Biochemist: The target is a DUF4258 domain-containing protein from Chloroflexota, possibly just one domain of it: MPADRRIVFTEYARMRMHQRDIGEGEARVALAASSSRHRRRKDGRSEVTERFGRRTLLVVYRYGGQTITVINAMWK

The starting design is an 89-residue minibinder: MSEAVRRYADALFSAKTERERRGALAKLVRAQREGLEYPESEEDRRELIENLRQSLRVLEELERSGKAVGEDIRAAQRVLREILAKLEQ

In silico complex, binder last:
Amino acid sequence: MPADRRIVFTEYARMRMHQRDIGEGEARVALAASSSRHRRRKDGRSEVTERFGRRTLLVVYRYGGQTITVINAMWK
Amino acid sequence: MSEAVRRYADALFSAKTERERRGALAKLVRAQREGLEYPESEEDRRELIENLRQSLRVLEELERSGKAVGEDIRAAQRVLREILAKLEQ
């Protein structure tokens, strides 16, 4: 993850994260994972997974200029 | 009520100005509309439908309380109903 990009969250992501008890900190940790845990989807969005204890967090995001925009997040 | 919808309901009912209430309303509508654009799974679709139904109940309660101007509330309700109809097709 580029260290100089700002992480922002869509209103939808905020709603679903709140519903799912996912903290912004957990999403930031997942986004900071090594590049091998990140994958580009066919629709142009990207995703990353990161293990937190017994659960795995999936974060869906997209790149924009100087930002990374989190679109969704869920426990697997 | 889901925690997601509760967050917006709390903001709507605790708003001290019309500007704050309109802002909370816009965020609620934006959250639901953004979900329509990027459904991830059937589970996400089901949860969106439930959130939309709860959101509509919140707006009915807000109108009943007399706290908001009806036109803004009715406009938001129309948008949420349109989104719900698309998800239920």

How does it sit?

Structural biologist: Its first three helices meet a target helix bearing Glu11, Tyr12, Met15, Arg16, His18 and Gln19, while a binder loop reaches the target's Arg41 and Arg45. All structures and binding effects here are computed, not measured in a laboratory. This design is our first reference, the best so far against which substitutions are judged.

Biochemist: What about changing the binder's alanine 4 to asparagine, glycine 35 to isoleucine and tyrosine 38 to glycine?

Structural biologist: On the target, Ala4 touches Met15 and Gln19, Gly35 grazes Tyr12, and Tyr38 rests against Arg45 and Ile71. The modelled interface deteriorates sharply, with no reliable placement of the binder. Losing the aromatic ring may contribute.

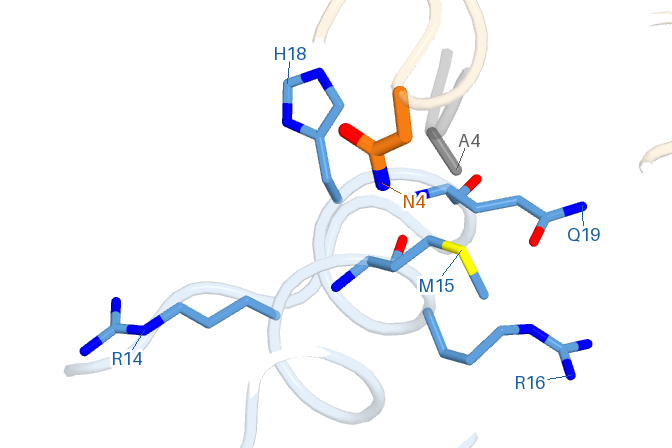
Alanine 4 to asparagine, overlaid on the reference pose near target Met15 and Gln19, with the old side chain gray, the new orange and target residues blue. The close-ups each come from a single predicted structure, whose polar contacts are dashed; the text goes by what most predictions agree on, which may be fewer bonds.

Biochemist: And arginine 30 to glutamine, glutamate 40 to arginine and aspartate 44 to proline?

Structural biologist: Arg30 touches target Glu11. Glu40 forms salt bridges with target Arg41 and Arg45, and Asp44 with target Arg16 and Arg20. The set is computed to be very unfavorable, leaving the pose uncertain. Removing acids that face arginines is a likely cause, and proline may disturb helix 3.

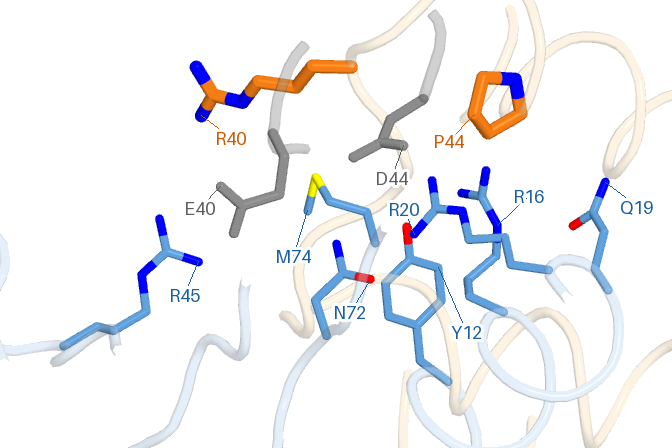
Glutamate 40 to arginine and aspartate 44 to proline, overlaid on the reference pose near target Arg16, Arg20 and Arg45.

Biochemist: Lysine 27 to asparagine, proline 39 to methionine and glutamate 47 to aspartate?

Structural biologist: Lys27 touches target Glu11, Pro39 has no lasting contact, and Glu47 pairs with target Arg16 and Arg20. The modelled interface improves greatly, and this becomes the reference. Asn27 still meets Glu11, Met39 brushes target Tyr12, and Asp47 keeps only the Arg16 bridge. Binder Tyr38 gains contact with target Thr10 and a hydrogen bond to target Arg62. Perhaps replacing the neighboring proline lets the ring settle, but no substitution is isolated.

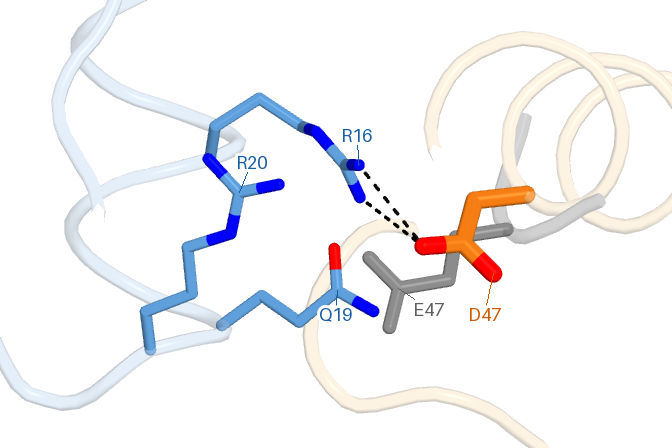
Glutamate 47 to aspartate, with target Arg16, Gln19 and Arg20.

Biochemist: How about alanine 4 to valine, asparagine 27 to glutamate and glycine 35 to aspartate?

Structural biologist: Ala4 meets target Met15 and Gln19, Asn27 target Glu11, and Gly35, faintly, target Tyr12. This design is computed to be unfavorable. Val4 keeps only Met15, Asp35 lies against Tyr12, and binder Glu27 and Tyr8 lose Glu11. Adding acid near that glutamate may cause repulsion.

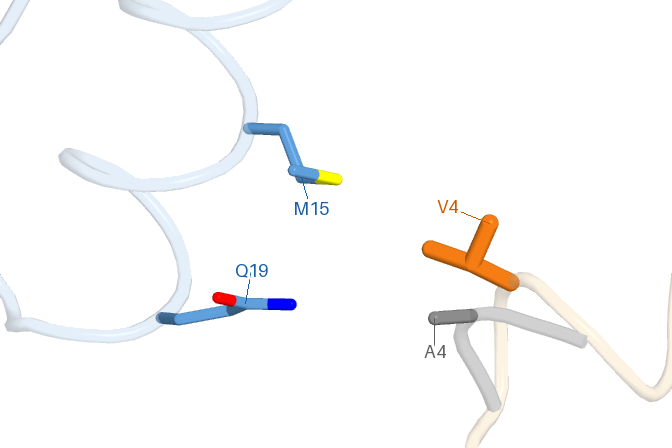
Alanine 4 to valine near target Met15 and Gln19, with the old binder overlaid on the new pose.

Biochemist: Alanine 31 to histidine with glutamate 37 to lysine?

Structural biologist: Ala31 nestles against target Glu11 and Met15, and Glu37 makes a backbone hydrogen bond to target Arg45. The modelled interface deteriorates. Lys37 preserves that bond, but His31 loses Glu11, and binder Tyr8 no longer hydrogen-bonds to it. Histidine may be too bulky here.

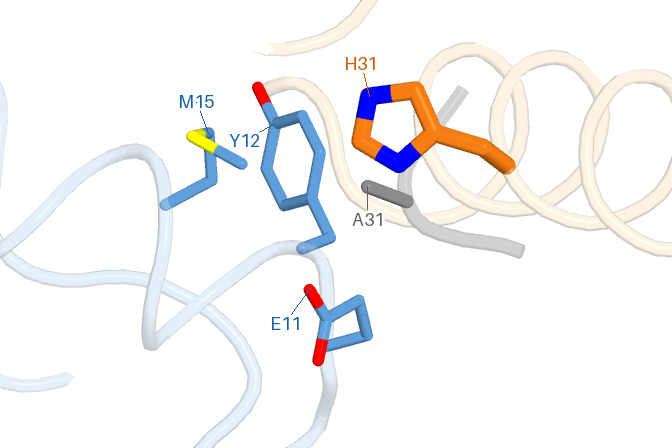
Alanine 31 to histidine, with target Glu11, Tyr12 and Met15.

Biochemist: Tyrosine 38 to arginine and aspartate 44 to histidine?

Structural biologist: Tyr38 contacts the target's Thr10, Tyr12, Arg45, Arg62 and Ile71, and Asp44 its Arg16, Arg20 and Asn72. The pair is computed to be strongly unfavorable, and no dependable pose emerges. Adding a positive charge and removing a negative one probably suits this arginine-rich surface poorly.

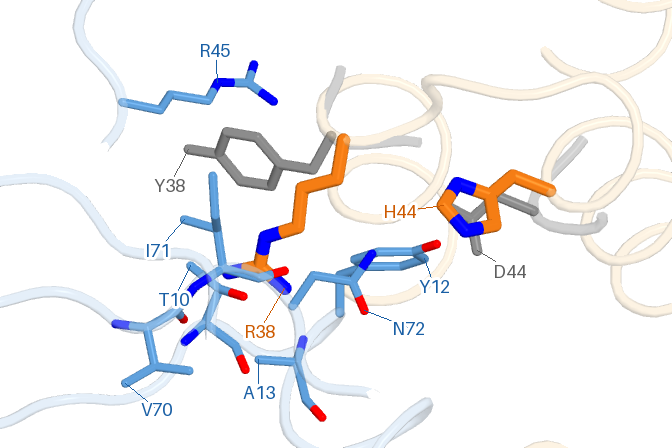
Tyrosine 38 to arginine and aspartate 44 to histidine, overlaid on the reference pose near target Tyr12, Arg45 and Asn72.

Biochemist: What of arginine 7 to isoleucine, glycine 35 to arginine and tyrosine 38 to serine?

Structural biologist: Arg7 touches target His18 near Arg14, while Gly35 and Tyr38 adjoin target Tyr12. Here the modelled interface deteriorates greatly. The binder shifts, Ile7 makes no lasting contact, and Arg35 lies on target Tyr12 and Met15. Ser38 keeps target Tyr12 and Ile71 but loses Thr10, Arg45 and Arg62, suggesting it is too small to replace the ring.

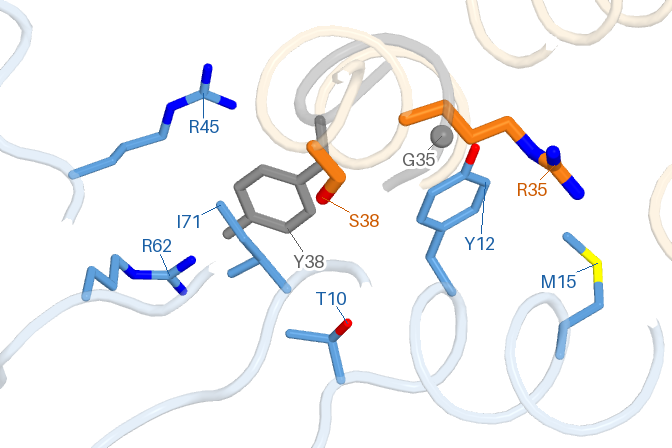
Tyrosine 38 to serine and glycine 35 to arginine, with target Tyr12, Met15 and Ile71.

Biochemist: Asparagine 27 to lysine and glutamate 50 to arginine?

Structural biologist: Asn27 touches target Glu11, and Glu50 has no regular partner. The modelled interface is essentially unchanged, so the reference stays. Lys27 also meets Glu11, and Arg50 stays free. Since this restores the original lysine, the earlier gain probably owes more to Met39 or Asp47.

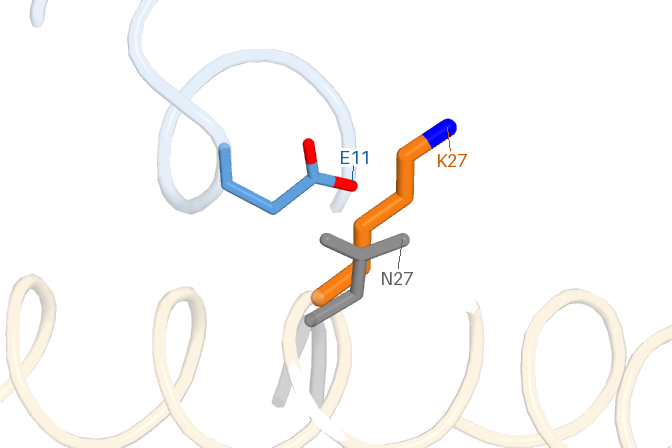
Asparagine 27 to lysine, with target Glu11.

Biochemist: Alanine 24 to isoleucine, glycine 35 to alanine and tyrosine 38 to phenylalanine?

Structural biologist: Ala24 is off the interface, Gly35 skims target Tyr12, and Tyr38 adds a hydrogen bond with target Arg62 to its packing. The set is computed to be about neutral and is not kept. Ile24 stays clear, Ala35 rests on Tyr12, and Phe38 holds target Thr10, Tyr12 and Ile71 without the arginines. The ring seems to do much of the work, though gains and losses could cancel.

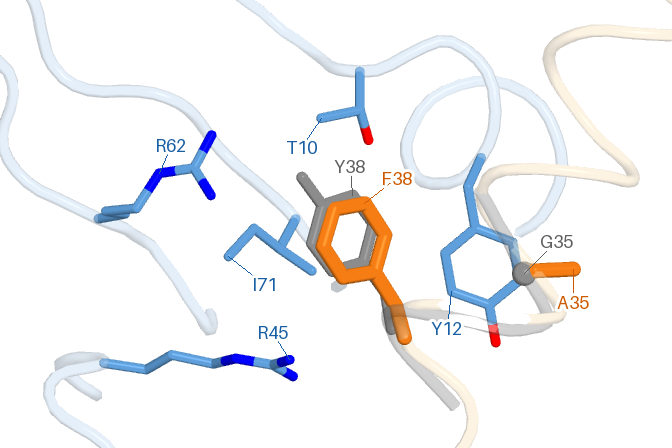
Tyrosine 38 to phenylalanine and glycine 35 to alanine, with target Tyr12, Arg62 and Ile71.

Biochemist: And arginine 7 to methionine, asparagine 27 to aspartate and glycine 35 to phenylalanine?

Structural biologist: The old residues touch target His18, Glu11 and, lightly, Tyr12, respectively. The modelled interface deteriorates severely. Met7 and Asp27 disengage, and Phe35 covers target Tyr12 and Met15, while binder Tyr8 loses its packing against Glu11 and Met15. The new ring may displace helix 1, and Glu11 may repel the aspartate.

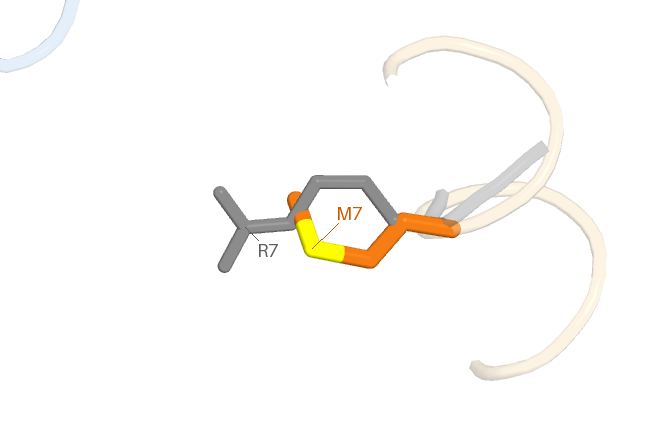
Arginine 7 to methionine, with the old binder overlaid on the new pose.

Biochemist: Glutamate 34 to tyrosine with asparagine 51 to serine?

Structural biologist: Glu34 hydrogen-bonds to the backbone of target Glu11 and Tyr12, and Asn51 just reaches target Met15 and Gln19. This pair is computed to be unfavorable. Tyr34 only grazes those partners, and Ser51 loses contact. A carboxylate suits the exposed backbone amides at a helix's start, a role tyrosine probably cannot fill.

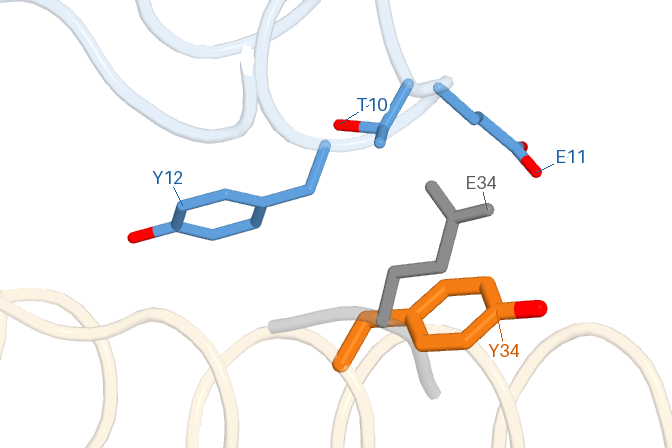
Glutamate 34 to tyrosine, with target Thr10, Glu11 and Tyr12.

Biochemist: Alanine 31 to valine, glutamate 40 to lysine and glutamine 54 to glutamate?

Structural biologist: Ala31 meets target Glu11 and Met15, Glu40 bridges target Arg41 and Arg45, and Gln54 is free. The modelled interface deteriorates steeply. The binder moves, Val31 adds target Tyr12, Glu54 stays free, and Lys40 lies against target Asp43 and Arg45. Charge reversal plausibly turns attraction to the arginines into repulsion.

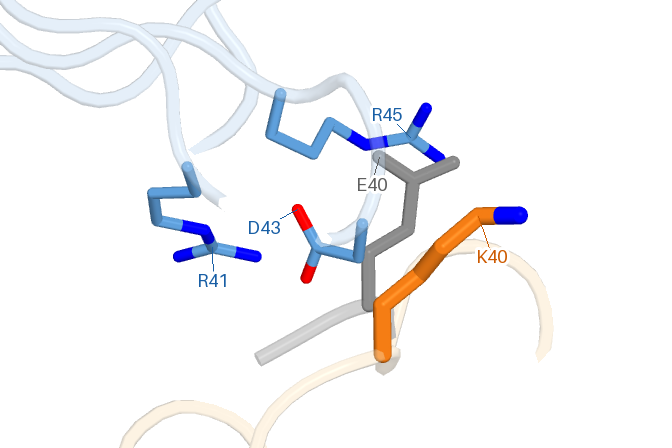
Glutamate 40 to lysine near target Arg41, Asp43 and Arg45, with the old binder overlaid on the new pose.

Biochemist: What about asparagine 27 to tyrosine and glutamate 34 to tryptophan?

Structural biologist: Both touch target Glu11, with Glu34 bonding to the target backbone. The result is computed to be unfavorable. Tyr27 hydrogen-bonds to Glu11 and Trp34 leans on target Glu11 and Tyr12, but these apparently fail to replace the lost backbone bonds.

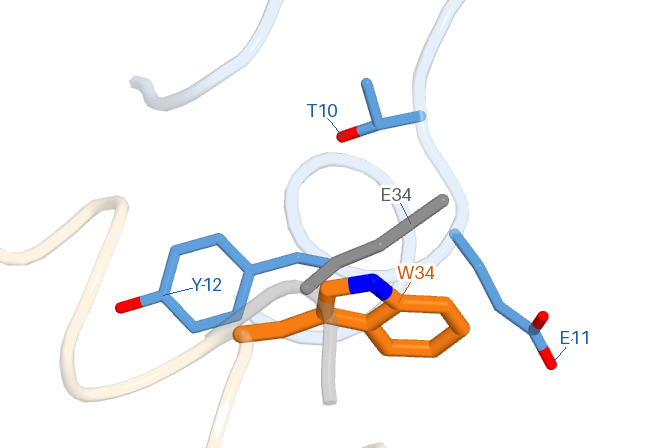
Glutamate 34 to tryptophan, with target Thr10, Glu11 and Tyr12.

Biochemist: Glycine 35 to alanine and alanine 75 to arginine?

Structural biologist: Gly35 scarcely reaches target Tyr12, and Ala75, in helix 4, is off the interface. The modelled interface improves, making this the reference. Ala35 sits against Tyr12, while Arg75 finds no partner. The added methyl may fill a small gap and steady helix 2, although Arg75 could contribute, and the earlier design with Ala35 is only neutral.

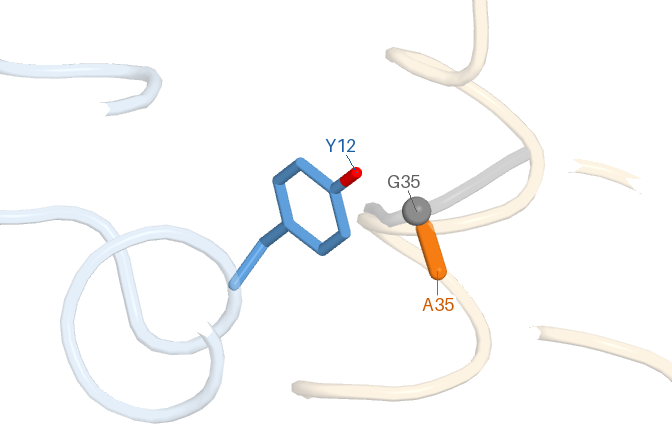
Glycine 35 to alanine, with target Tyr12.

Biochemist: Alanine 31 to tyrosine and glutamate 34 to valine?

Structural biologist: Ala31 adjoins target Glu11 and Met15, and Glu34 holds the target backbone. Together the substitutions are computed to be highly unfavorable. Tyr31 spreads onto target Tyr12, which Val34 also touches, but the backbone bonds disappear. That loss and crowding at position 31 are plausible causes.

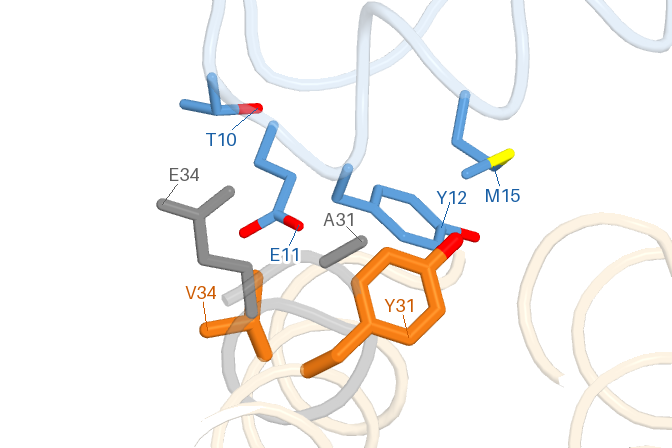
Alanine 31 to tyrosine and glutamate 34 to valine, with target Glu11, Tyr12 and Met15.

Biochemist: How about glutamate 34 to leucine and alanine 35 to valine?

Structural biologist: Glu34 bonds to the backbone of target Glu11 and Tyr12, and Ala35 touches Tyr12. The modelled interface deteriorates drastically, with no trustworthy pose to inspect. Leucine's side chain cannot hydrogen-bond, and branched valine may fit the helix poorly.

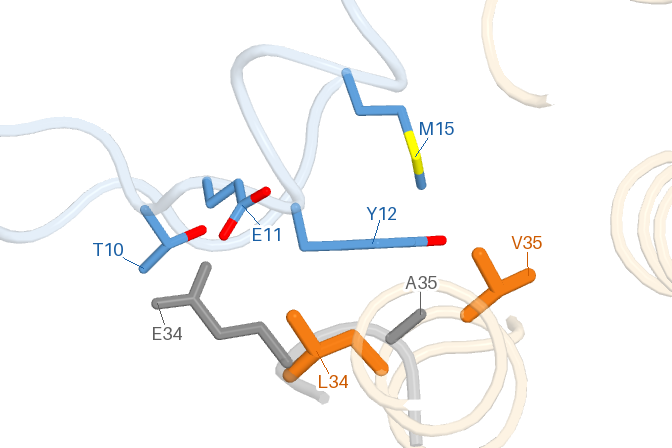
Glutamate 34 to leucine and alanine 35 to valine, overlaid on the reference pose near target Glu11 and Tyr12.

Biochemist: Arginine 7 to isoleucine, asparagine 27 to glutamine and asparagine 51 to serine?

Structural biologist: Arg7 now forms a salt bridge with target Glu11 and touches target Arg14 and His18. Asn27 meets Glu11, and Asn51 brushes target Met15. The set is computed to be unfavorable. Ile7 keeps only His18, Gln27 retains Glu11, and Ser51 disengages. The lost salt bridge may be responsible.

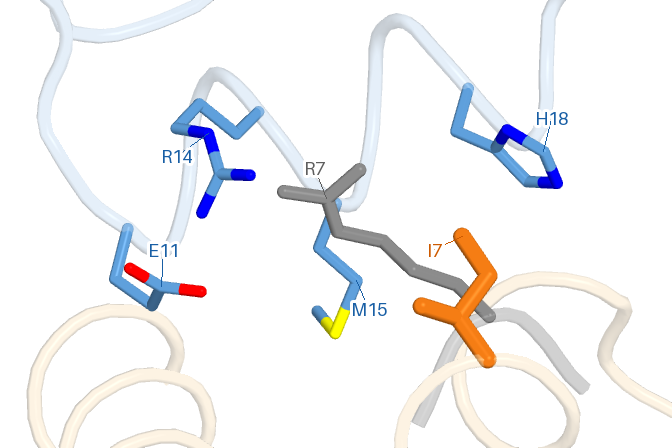
Arginine 7 to isoleucine, with target Glu11, Arg14 and His18.

Biochemist: Which design comes out best overall?

Structural biologist: The one with this sequence: MSEAVRRYADALFSAKTERERRGALANLVRAQREALEYMESEEDRRDLIENLRQSLRVLEELERSGKAVGEDIRRAQRVLREILAKLEQ

It carries lysine 27 to asparagine, glycine 35 to alanine, proline 39 to methionine, glutamate 47 to aspartate and alanine 75 to arginine. Its modelled interface improves greatly on the start and is predicted with confidence.

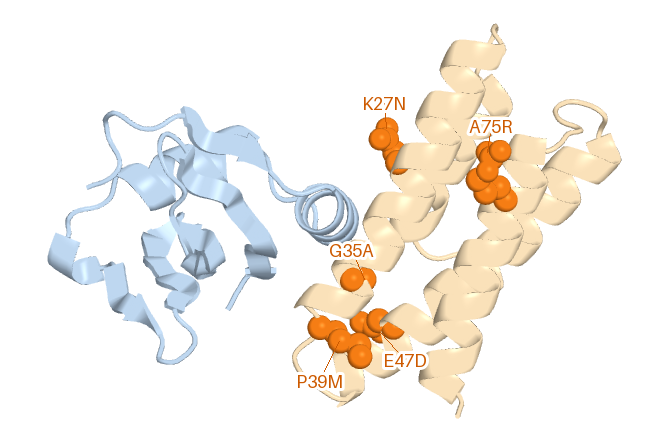
The final complex, with the target pale blue, the binder pale orange and side chains that differ from the start as orange spheres.

Biochemist: So what does this target want from a binder?

Structural biologist: The substitutions come in groups, so each preference is an inference. The predictions favor glutamate at binder position 34 for the backbone of target Glu11 and Tyr12, and an aromatic ring at 38 against target Thr10, Tyr12 and Ile71. They favor acids at 40, facing target Arg41 and Arg45, and at 44 and 47, facing target Arg16. Alanine suits positions 4, 31 and 35, close against the target helix, while binder Arg7 and Tyr8 supply polar contacts to target Glu11. The predictions disfavor bulk at 31 or 35, hydrophobic or aromatic replacements at 34, acids at 27, loss of the ring at 38, and positive charge facing the target's arginines.